The binder covered a mostly helical surface on a Mor transcription activator domain-containing protein from Bacillota. One part of that surface offered a hydrophobic patch rich in leucine, and another mixed charged side chains with nonpolar and small polar ones. The binder was a helical miniprotein of 86 residues. All structures and changes in binding described here were computed predictions, not experimental observations.

Target sequence: MGYKNGRDVLPRELLRELQKYIQGELVYIPKEGTARAGWGENNGTRSELRKRNHEIYHRYTNGAKIEELVSRYHLSEDSIRKIIVKTSHEQTC

Starting binder sequence: SPKEIAIIRIRNKIKTADLPQDLKDTLNDIVEILDQRDYFSSKEKNKIKDGLLKILNTVRKMPSVSKSGKRALAKIIMLLFDLLDQ

Modelled complex:
Amino acid sequence: MGYKNGRDVLPRELLRELQKYIQGELVYIPKEGTARAGWGENNGTRSELRKRNHEIYHRYTNGAKIEELVSRYHLSEDSIRKIIVKTSHEQTC
Amino acid sequence: SPKEIAIIRIRNKIKTADLPQDLKDTLNDIVEILDQRDYFSSKEKNKIKDGLLKILNTVRKMPSVSKSGKRALAKIIMLLFDLLDQ
């Protein structure tokens, strides 16, 4: 049943999955709900945007799916991904 | 070219990062795939970005990776996103 201390192995399993998708196992999969939220980001204050971005990040780290965050915050998937990465970088000081 | 410069920068950041070697090897494999291909469809870009976010979230939970290593990983992923977008 595998590993007694498998902390270093988890990234490797994810890496195999990623390599499979990248190296030509890409199959044309019809996207469910490809309609993009047509709403632009609100031009809120800097403080309001930081609060929103922290909330997005924390929901993601607690298991929220990207699609769920898109619907909730009316942001594109790409915006959600960028927010998660940038917020992660800021939080690891 | 701008792509070649970006790839050199990313490889250097991976080399110096306080990250486990198996993760560094994987990040370098990803960089090699990006280096070899000039074009990715939006679907392919999204799959790569989603995979990188899964790596980020998994490493975030690992006590064996230092805070500076986790910060470096996030920066490397930001640079990879930039490379995928142009």
């Amino acid at each position: 049943m595998g590993y007694k201390n498998g902390r270093d192995v988890l990234p490797r399993e994810l890496l195999r999955e990623l390599q499979k998708y990248i190296q030509g196992e890409l199959v044309y999969i019809p996207k469910e709900g490809t309609a993009r939220a047509g709403w632009g980001e609100n031009n809120g204050t800097r403080s309001e945007l930081r609060k929103r971005n922290h909330e997005i990040y924390h929901r993601y780290t607690n298991g929220a799916k990207i699609e769920e965050l898109v619907s909730r915050y009316h942001l594109s998937e790409d915006s959600i991904r960028k927010i998660i990465v940038k917020t992660s970088h800021e939080q690891t000081c | 070219s701008p792509k070649e410069i970006a790839i050199i920068r990313i490889r250097n950041k991976i080399k110096t990062a306080d990250l486990p070697q198996d993760l560094k090897d994987t990040l370098n494999d990803i960089v090699e795939i990006l280096d070899q291909r000039d074009y990715f469809s939006s679907k392919e870009k999204n799959k790569i970005k989603d995979g990188l976010l899964k790596i980020l979230n998994t490493v975030r939970k690992m006590p064996s990776v230092s805070k500076s290593g986790k910060r470096a990983l996030a920066k490397i992923i930001m640079l990879l996103f930039d490379l995928l977008d142009q």

In the starting model, binder helix 2 lay against target L15, L18, Q19 and I22. Helix 4 followed the target from D78 to C93, and helix 3 touched both regions. Each mutant was made from the running best, initially the starting design, and compared with it.

## Mutant 1: E44→L and D85→M

Binder E44, in helix 3, had no stable target contact, while D85, in helix 4, formed a salt bridge with target K82 near the like-charged D78. The mutant's predicted affinity sank below the running best. Its pose was uncertain, and although losing the salt bridge may have hurt, neither mutation was tested alone.

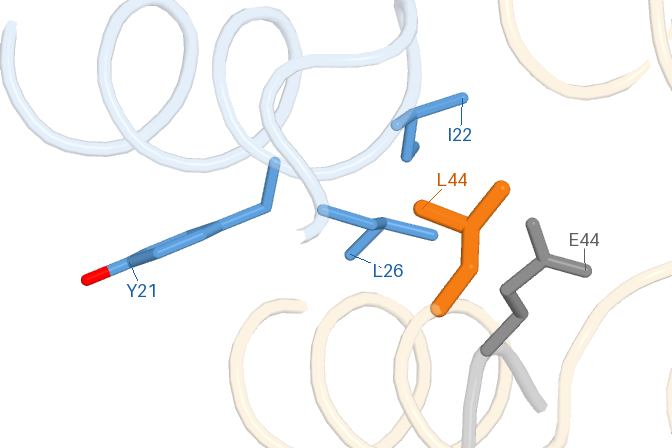
E44→L overlaid on the earlier pose, with the old side chain gray, the new one orange, and target Y21, I22 and L26 blue. Throughout, dashed lines are the polar contacts of just the one model drawn; some don't hold up in repeat predictions, and the text doesn't count them.

## Mutant 2: D85→K

This mutation reversed the charge of binder D85, beside target D78 and K82. Predicted binding worsened. No reliable pose emerged. Lysine might have paired with target D78, but turning the attraction to K82 into repulsion plausibly cost more.

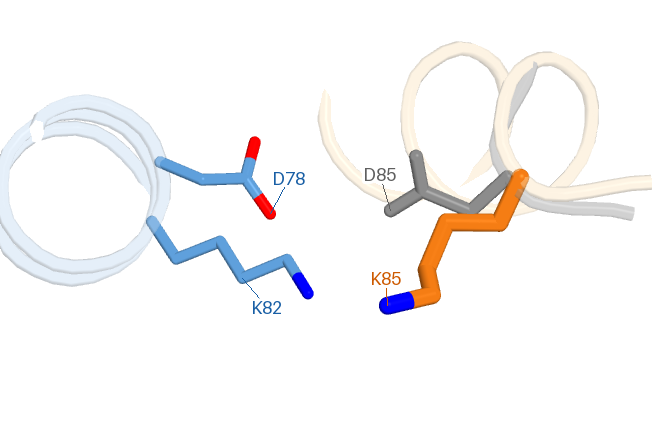
D85→K overlaid on the earlier pose, beside target D78 and K82.

## Mutant 3: R60→E

Binder R60, in helix 3, rested against target T61 and hydrogen-bonded to its backbone. The glutamate mutant was predicted to bind worse. It could not be placed with confidence, but a shorter, acidic side chain probably could not replace that bond and offered little packing in return.

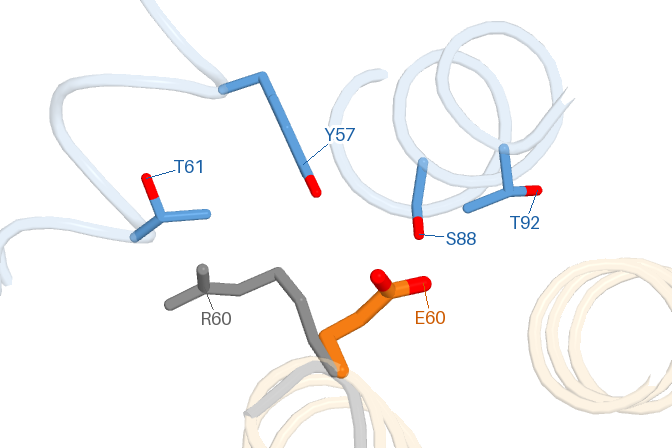
R60→E overlaid on the earlier pose, near target T61, S88 and T92.

## Mutant 4: R71→A

Binder R71, in helix 4, touched target H89, T92 and C93 and hydrogen-bonded to the H89 backbone. The computed effect of alanine was about neutral, and R71 was retained. A71 touched target T92 and made a backbone hydrogen bond with it. Binder K67 and K70 also gained contact with T92, perhaps compensating for the lost arginine.

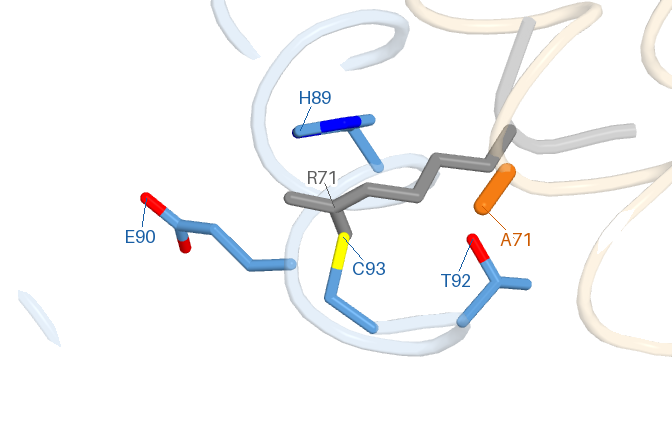
R71→A beside target H89, T92 and C93.

## Mutant 5: D50→E and R71→Y

Binder D50, in helix 3, formed a salt bridge with target R81, and binder R71 lay against target H89, T92 and C93. With both replaced, modelled affinity fell below the running best. There was no dependable pose to show whether the longer acid, the bulky ring or both were responsible.

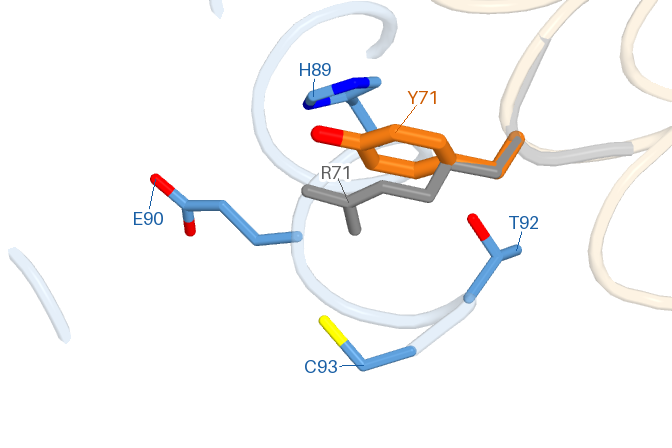
R71→Y overlaid on the earlier pose, beside target H89, T92 and C93.

## Mutant 6: V59→E

Binder V59, in helix 3, made no lasting contact with the target. Binding with glutamate there worsened in the prediction. The pose was uncertain and the contacts gave no explanation, though the new charge may have disturbed the binder's own packing.

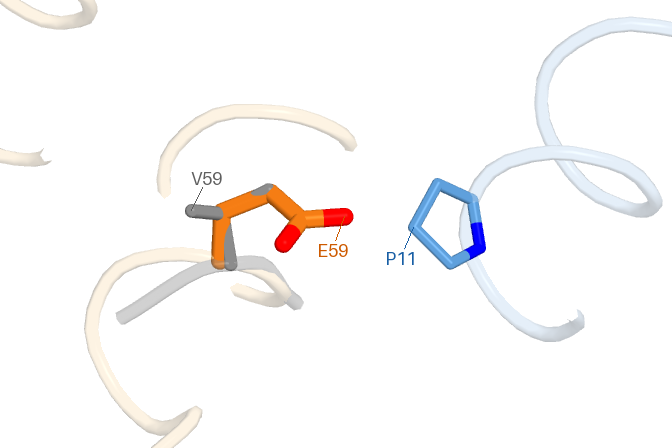
V59→E overlaid on the earlier pose, near target P11.

## Mutant 7: D29→Q

Binder D29, in helix 2, hydrogen-bonded to target Q19. The glutamine mutant was predicted to bind far better and became the running best. Q29 bonded to the same partner, so the contacts alone did not explain the gain. A longer, neutral amide may have reached more comfortably, or been easier to strip of water beside the hydrophobic patch.

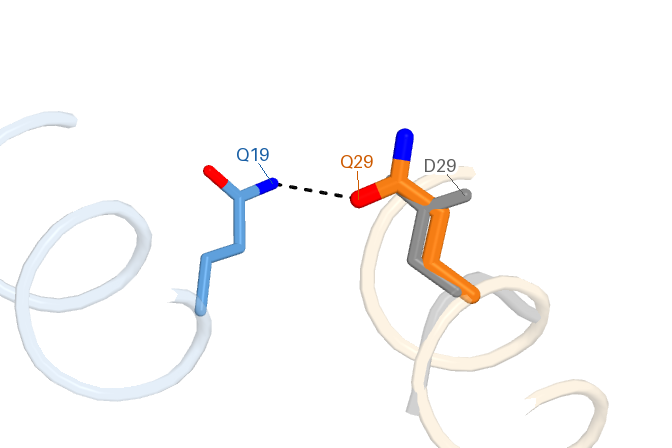
D29→Q beside target Q19.

## Mutant 8: R60→M

Methionine replaced binder R60, which had touched target T61 and bonded to its backbone. The computed effect on binding was an improvement, and the mutation was carried forward. M60 settled against target S88 and T92, while binder K61 took over the bond to the T61 backbone. Unlike glutamate, a flexible nonpolar side chain apparently added useful packing here.

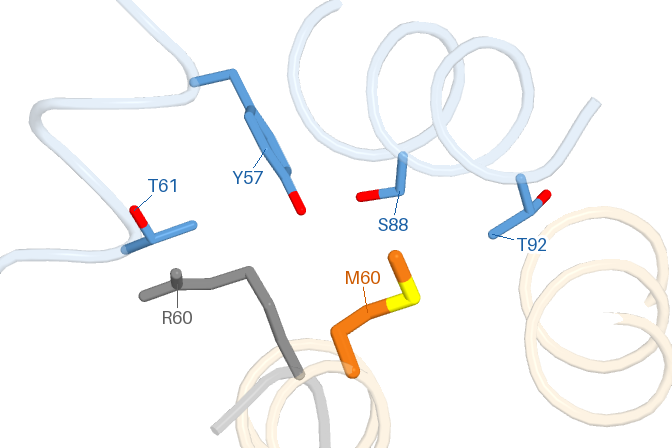
R60→M among target Y57, T61, S88 and T92.

## Mutant 9: L53→V and M62→E

Binder L53, in helix 3, nestled against target Y60, R81 and I84, and binder M62, in a loop, touched target V9. Predicted affinity rose above the running best, and both mutations were kept. The new residues had the same partners, but the binder shifted, bringing its P20, I30 and F81 against target V9, L18 and K82, respectively. That reseating may explain the gain, which could not be assigned to either mutation alone.

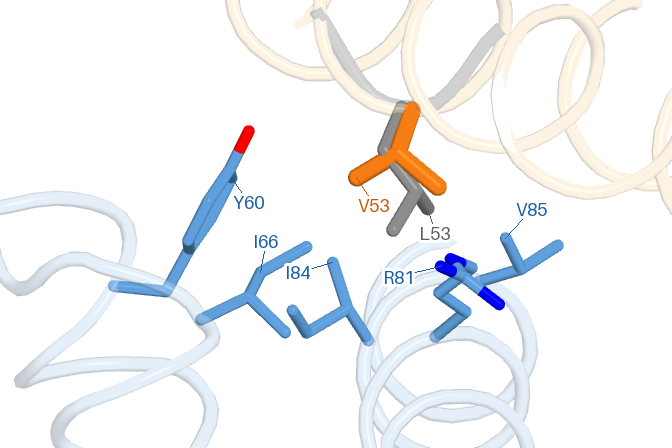
L53→V among target Y60, R81 and I84.

## Mutant 10: M78→R

Binder M78, in helix 4, leaned on target H89. With arginine there, predicted binding worsened sharply. R78 lay against target V85 and K86, and binder M60 lost contact with target S88. Repulsion between R78 and K86 probably outweighed gains elsewhere, including new contacts with target L26.

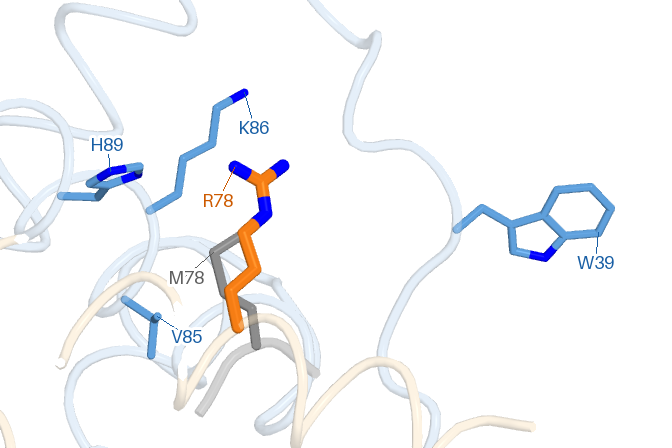
M78→R near target V85, K86 and H89.

## Mutant 11: M60→Q

Glutamine, similar in size but polar, replaced binder M60 against target S88 and T92. The mutant was predicted to bind far worse. Q60 hydrogen-bonded to S88 but lost methionine's packing, and binder K54 parted from target L14. A hydrogen bond that must compete with water was likely a poor trade for nonpolar contact.

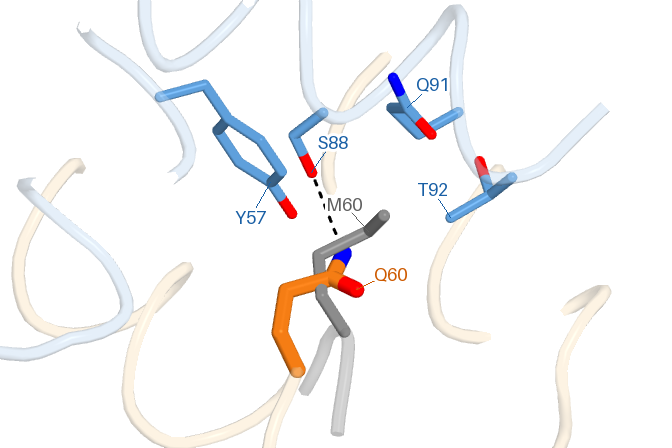
M60→Q beside target S88 and T92.

## Mutant 12: Q29→F and L56→I

In the running best, binder Q29 only grazed target Q19 and I22, while binder L56, in helix 3, pressed on target V85 and S88. The pair's computed effect was a large reduction in binding. No trustworthy pose resulted. An oversized ring at 29, or branching close to the helix backbone at 56, could have spoiled the fit.

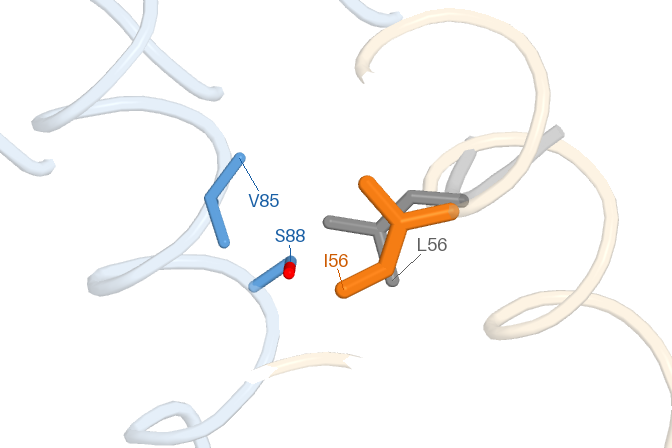
L56→I beside target V85 and S88.

## Mutant 13: M60→Y and D82→F

Binder M60 contacted target S88 and T92, whereas binder D82, in helix 4, had no consistent target partner. With both made aromatic, predicted affinity sank far below the running best. The binder's placement was unresolved. Tyrosine may have been too bulky for methionine's site, but D82→F could also have been responsible.

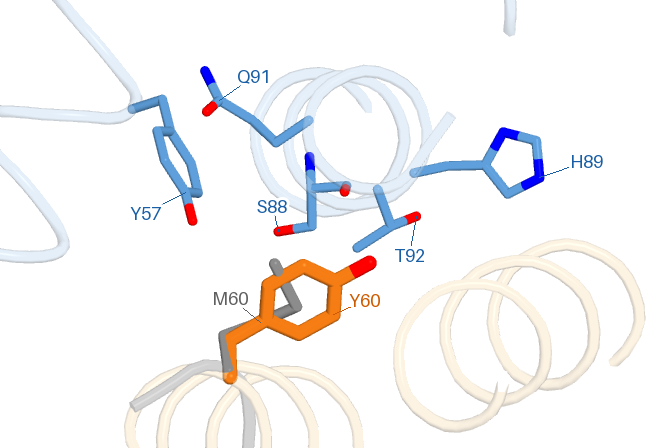
M60→Y overlaid on the earlier pose, near target Y57, S88 and T92.

## Mutant 14: R71→E and A74→Q

Binder R71 lay along target H89, T92 and C93, now bonding to the T92 backbone, and its helix 4 neighbour A74 touched H89. Modelled binding worsened greatly. Both new residues touched H89, but the pose shifted, and binder I30, M60 and M78 lost target L18, T92 and H89, respectively. Since R71→A had been tolerated earlier, the added negative charge or extra bulk at 74 seemed likelier causes than the loss of arginine itself.

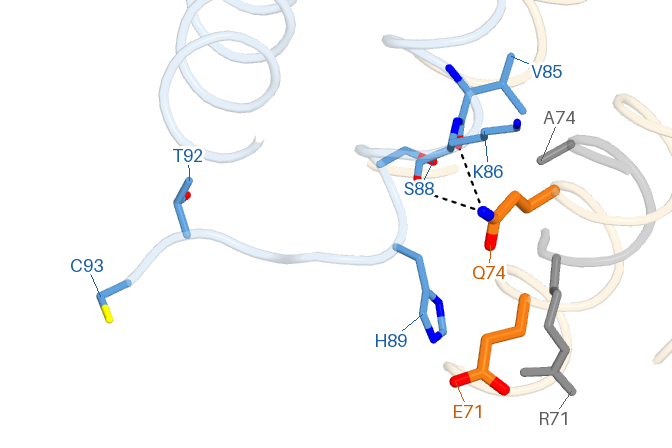
R71→E and A74→Q near target H89, T92 and C93.

## Mutant 15: F81→Q

Binder F81, in helix 4, lay across target R81, K82 and V85. The glutamine mutant was expected to bind far worse. It had no well-defined pose. Arginine and lysine have long hydrocarbon stems, and together with valine these probably formed a surface better suited to a ring than to an amide.

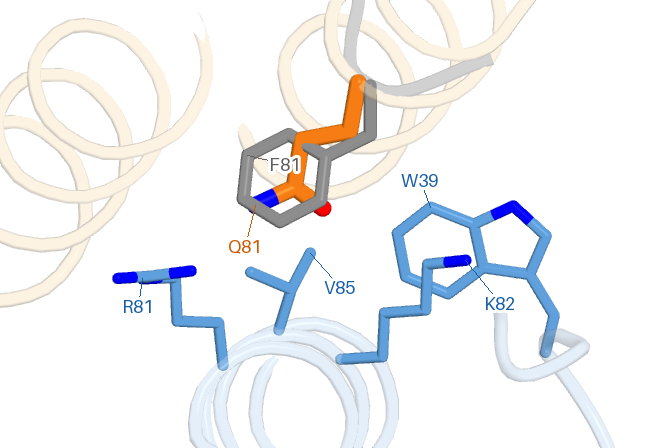
F81→Q overlaid on the earlier pose, against target R81, K82 and V85.

## Mutant 16: K67→H

Binder K67, in helix 4, touched target T92. The predicted effect of histidine was a large reduction in binding. H67 kept that contact and added a hydrogen bond to the T92 backbone, so the contacts did not account for the loss.

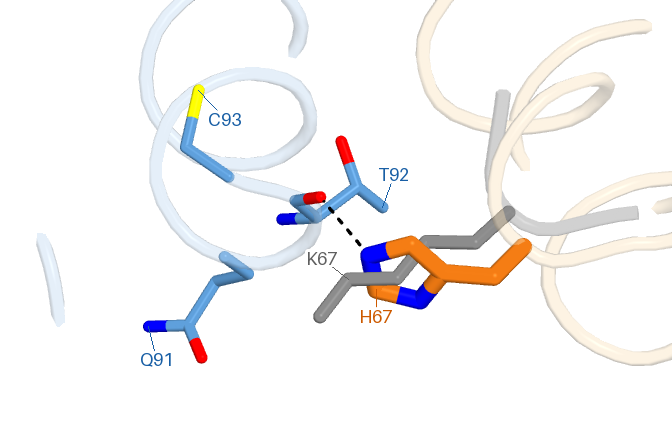
K67→H beside target Q91, T92 and C93.

## Mutant 17: D22→S and F81→N

Binder D22, in helix 2, lightly brushed target G6 and R7, while binder F81 covered target R81, K82 and V85. Computed affinity dropped far below the running best. The pose was again uncertain. Losing the ring was the likelier cause, given F81→Q, although D22→S may have contributed.

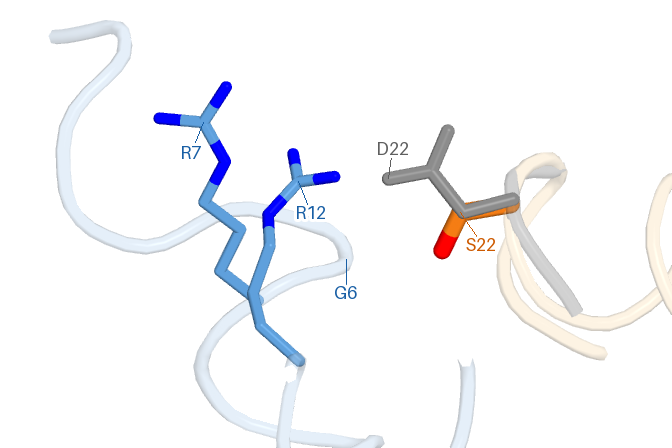
D22→S overlaid on the earlier pose, near target G6, R7 and R12.

## Mutant 18: V53→I

Isoleucine added one carbon to binder V53, which sat against target Y60, R81 and I84. Predicted binding worsened. I53 kept Y60 and R81 but touched target V85 in place of I84, and binder P20 lost target V9. The larger side chain may have nudged the binder out of its seat.

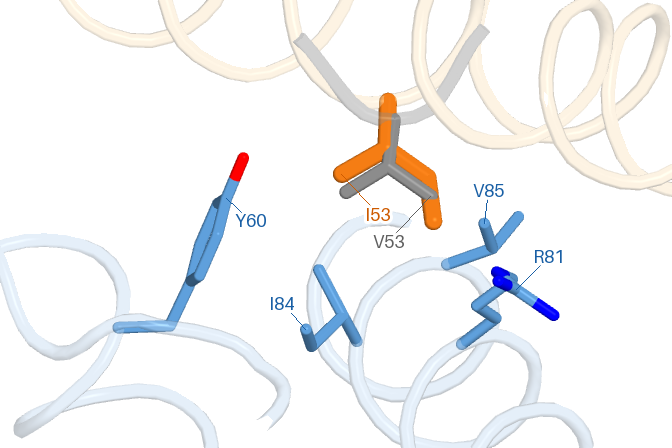
V53→I among target Y60, R81, I84 and V85.

## The design and its target

The best design overall was mutant 9, which carried D29→Q, L53→V, R60→M and M62→E and was predicted to bind far better than the start.

Its sequence: SPKEIAIIRIRNKIKTADLPQDLKDTLNQIVEILDQRDYFSSKEKNKIKDGLVKILNTVMKEPSVSKSGKRALAKIIMLLFDLLDQ

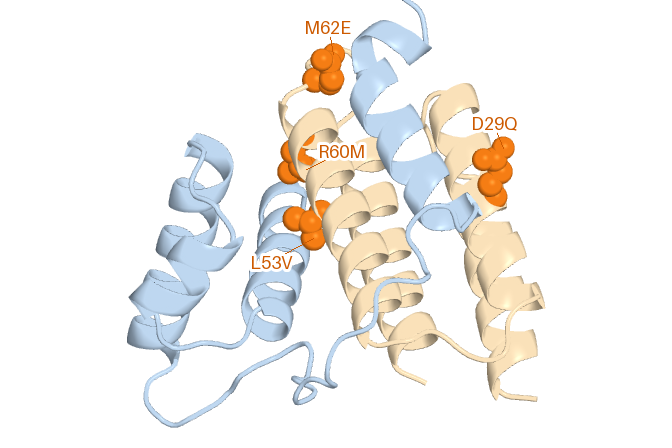
The final complex, with the target pale blue, the binder pale orange and side chains that differ from the start as orange spheres.

The predictions favored a binder that covered both target regions with closely fitted, largely nonpolar side chains. Binder L23, T26, I30, I33 and I55 covered the patch around target L10, L15, L18 and I22, although these positions were never varied. At its edge, neutral glutamine was strongly preferred to aspartate at binder position 29. Across the other region, the favored binder residues were valine over isoleucine at 53, flexible methionine at 60 against target S88 and T92, methionine at 78 against target H89, and phenylalanine at 81 across target R81, K82 and V85. Salt bridges from binder K49, D50, K54 and D85 reached target D78, R81, E17 and K82, respectively.

The predictions disfavored amides in place of binder M60 or F81, positive charge at 78 or 85 near target lysines, glutamate at 59 or 60, and histidine at 67. They favored preserving existing packing over trading it for an extra hydrogen bond.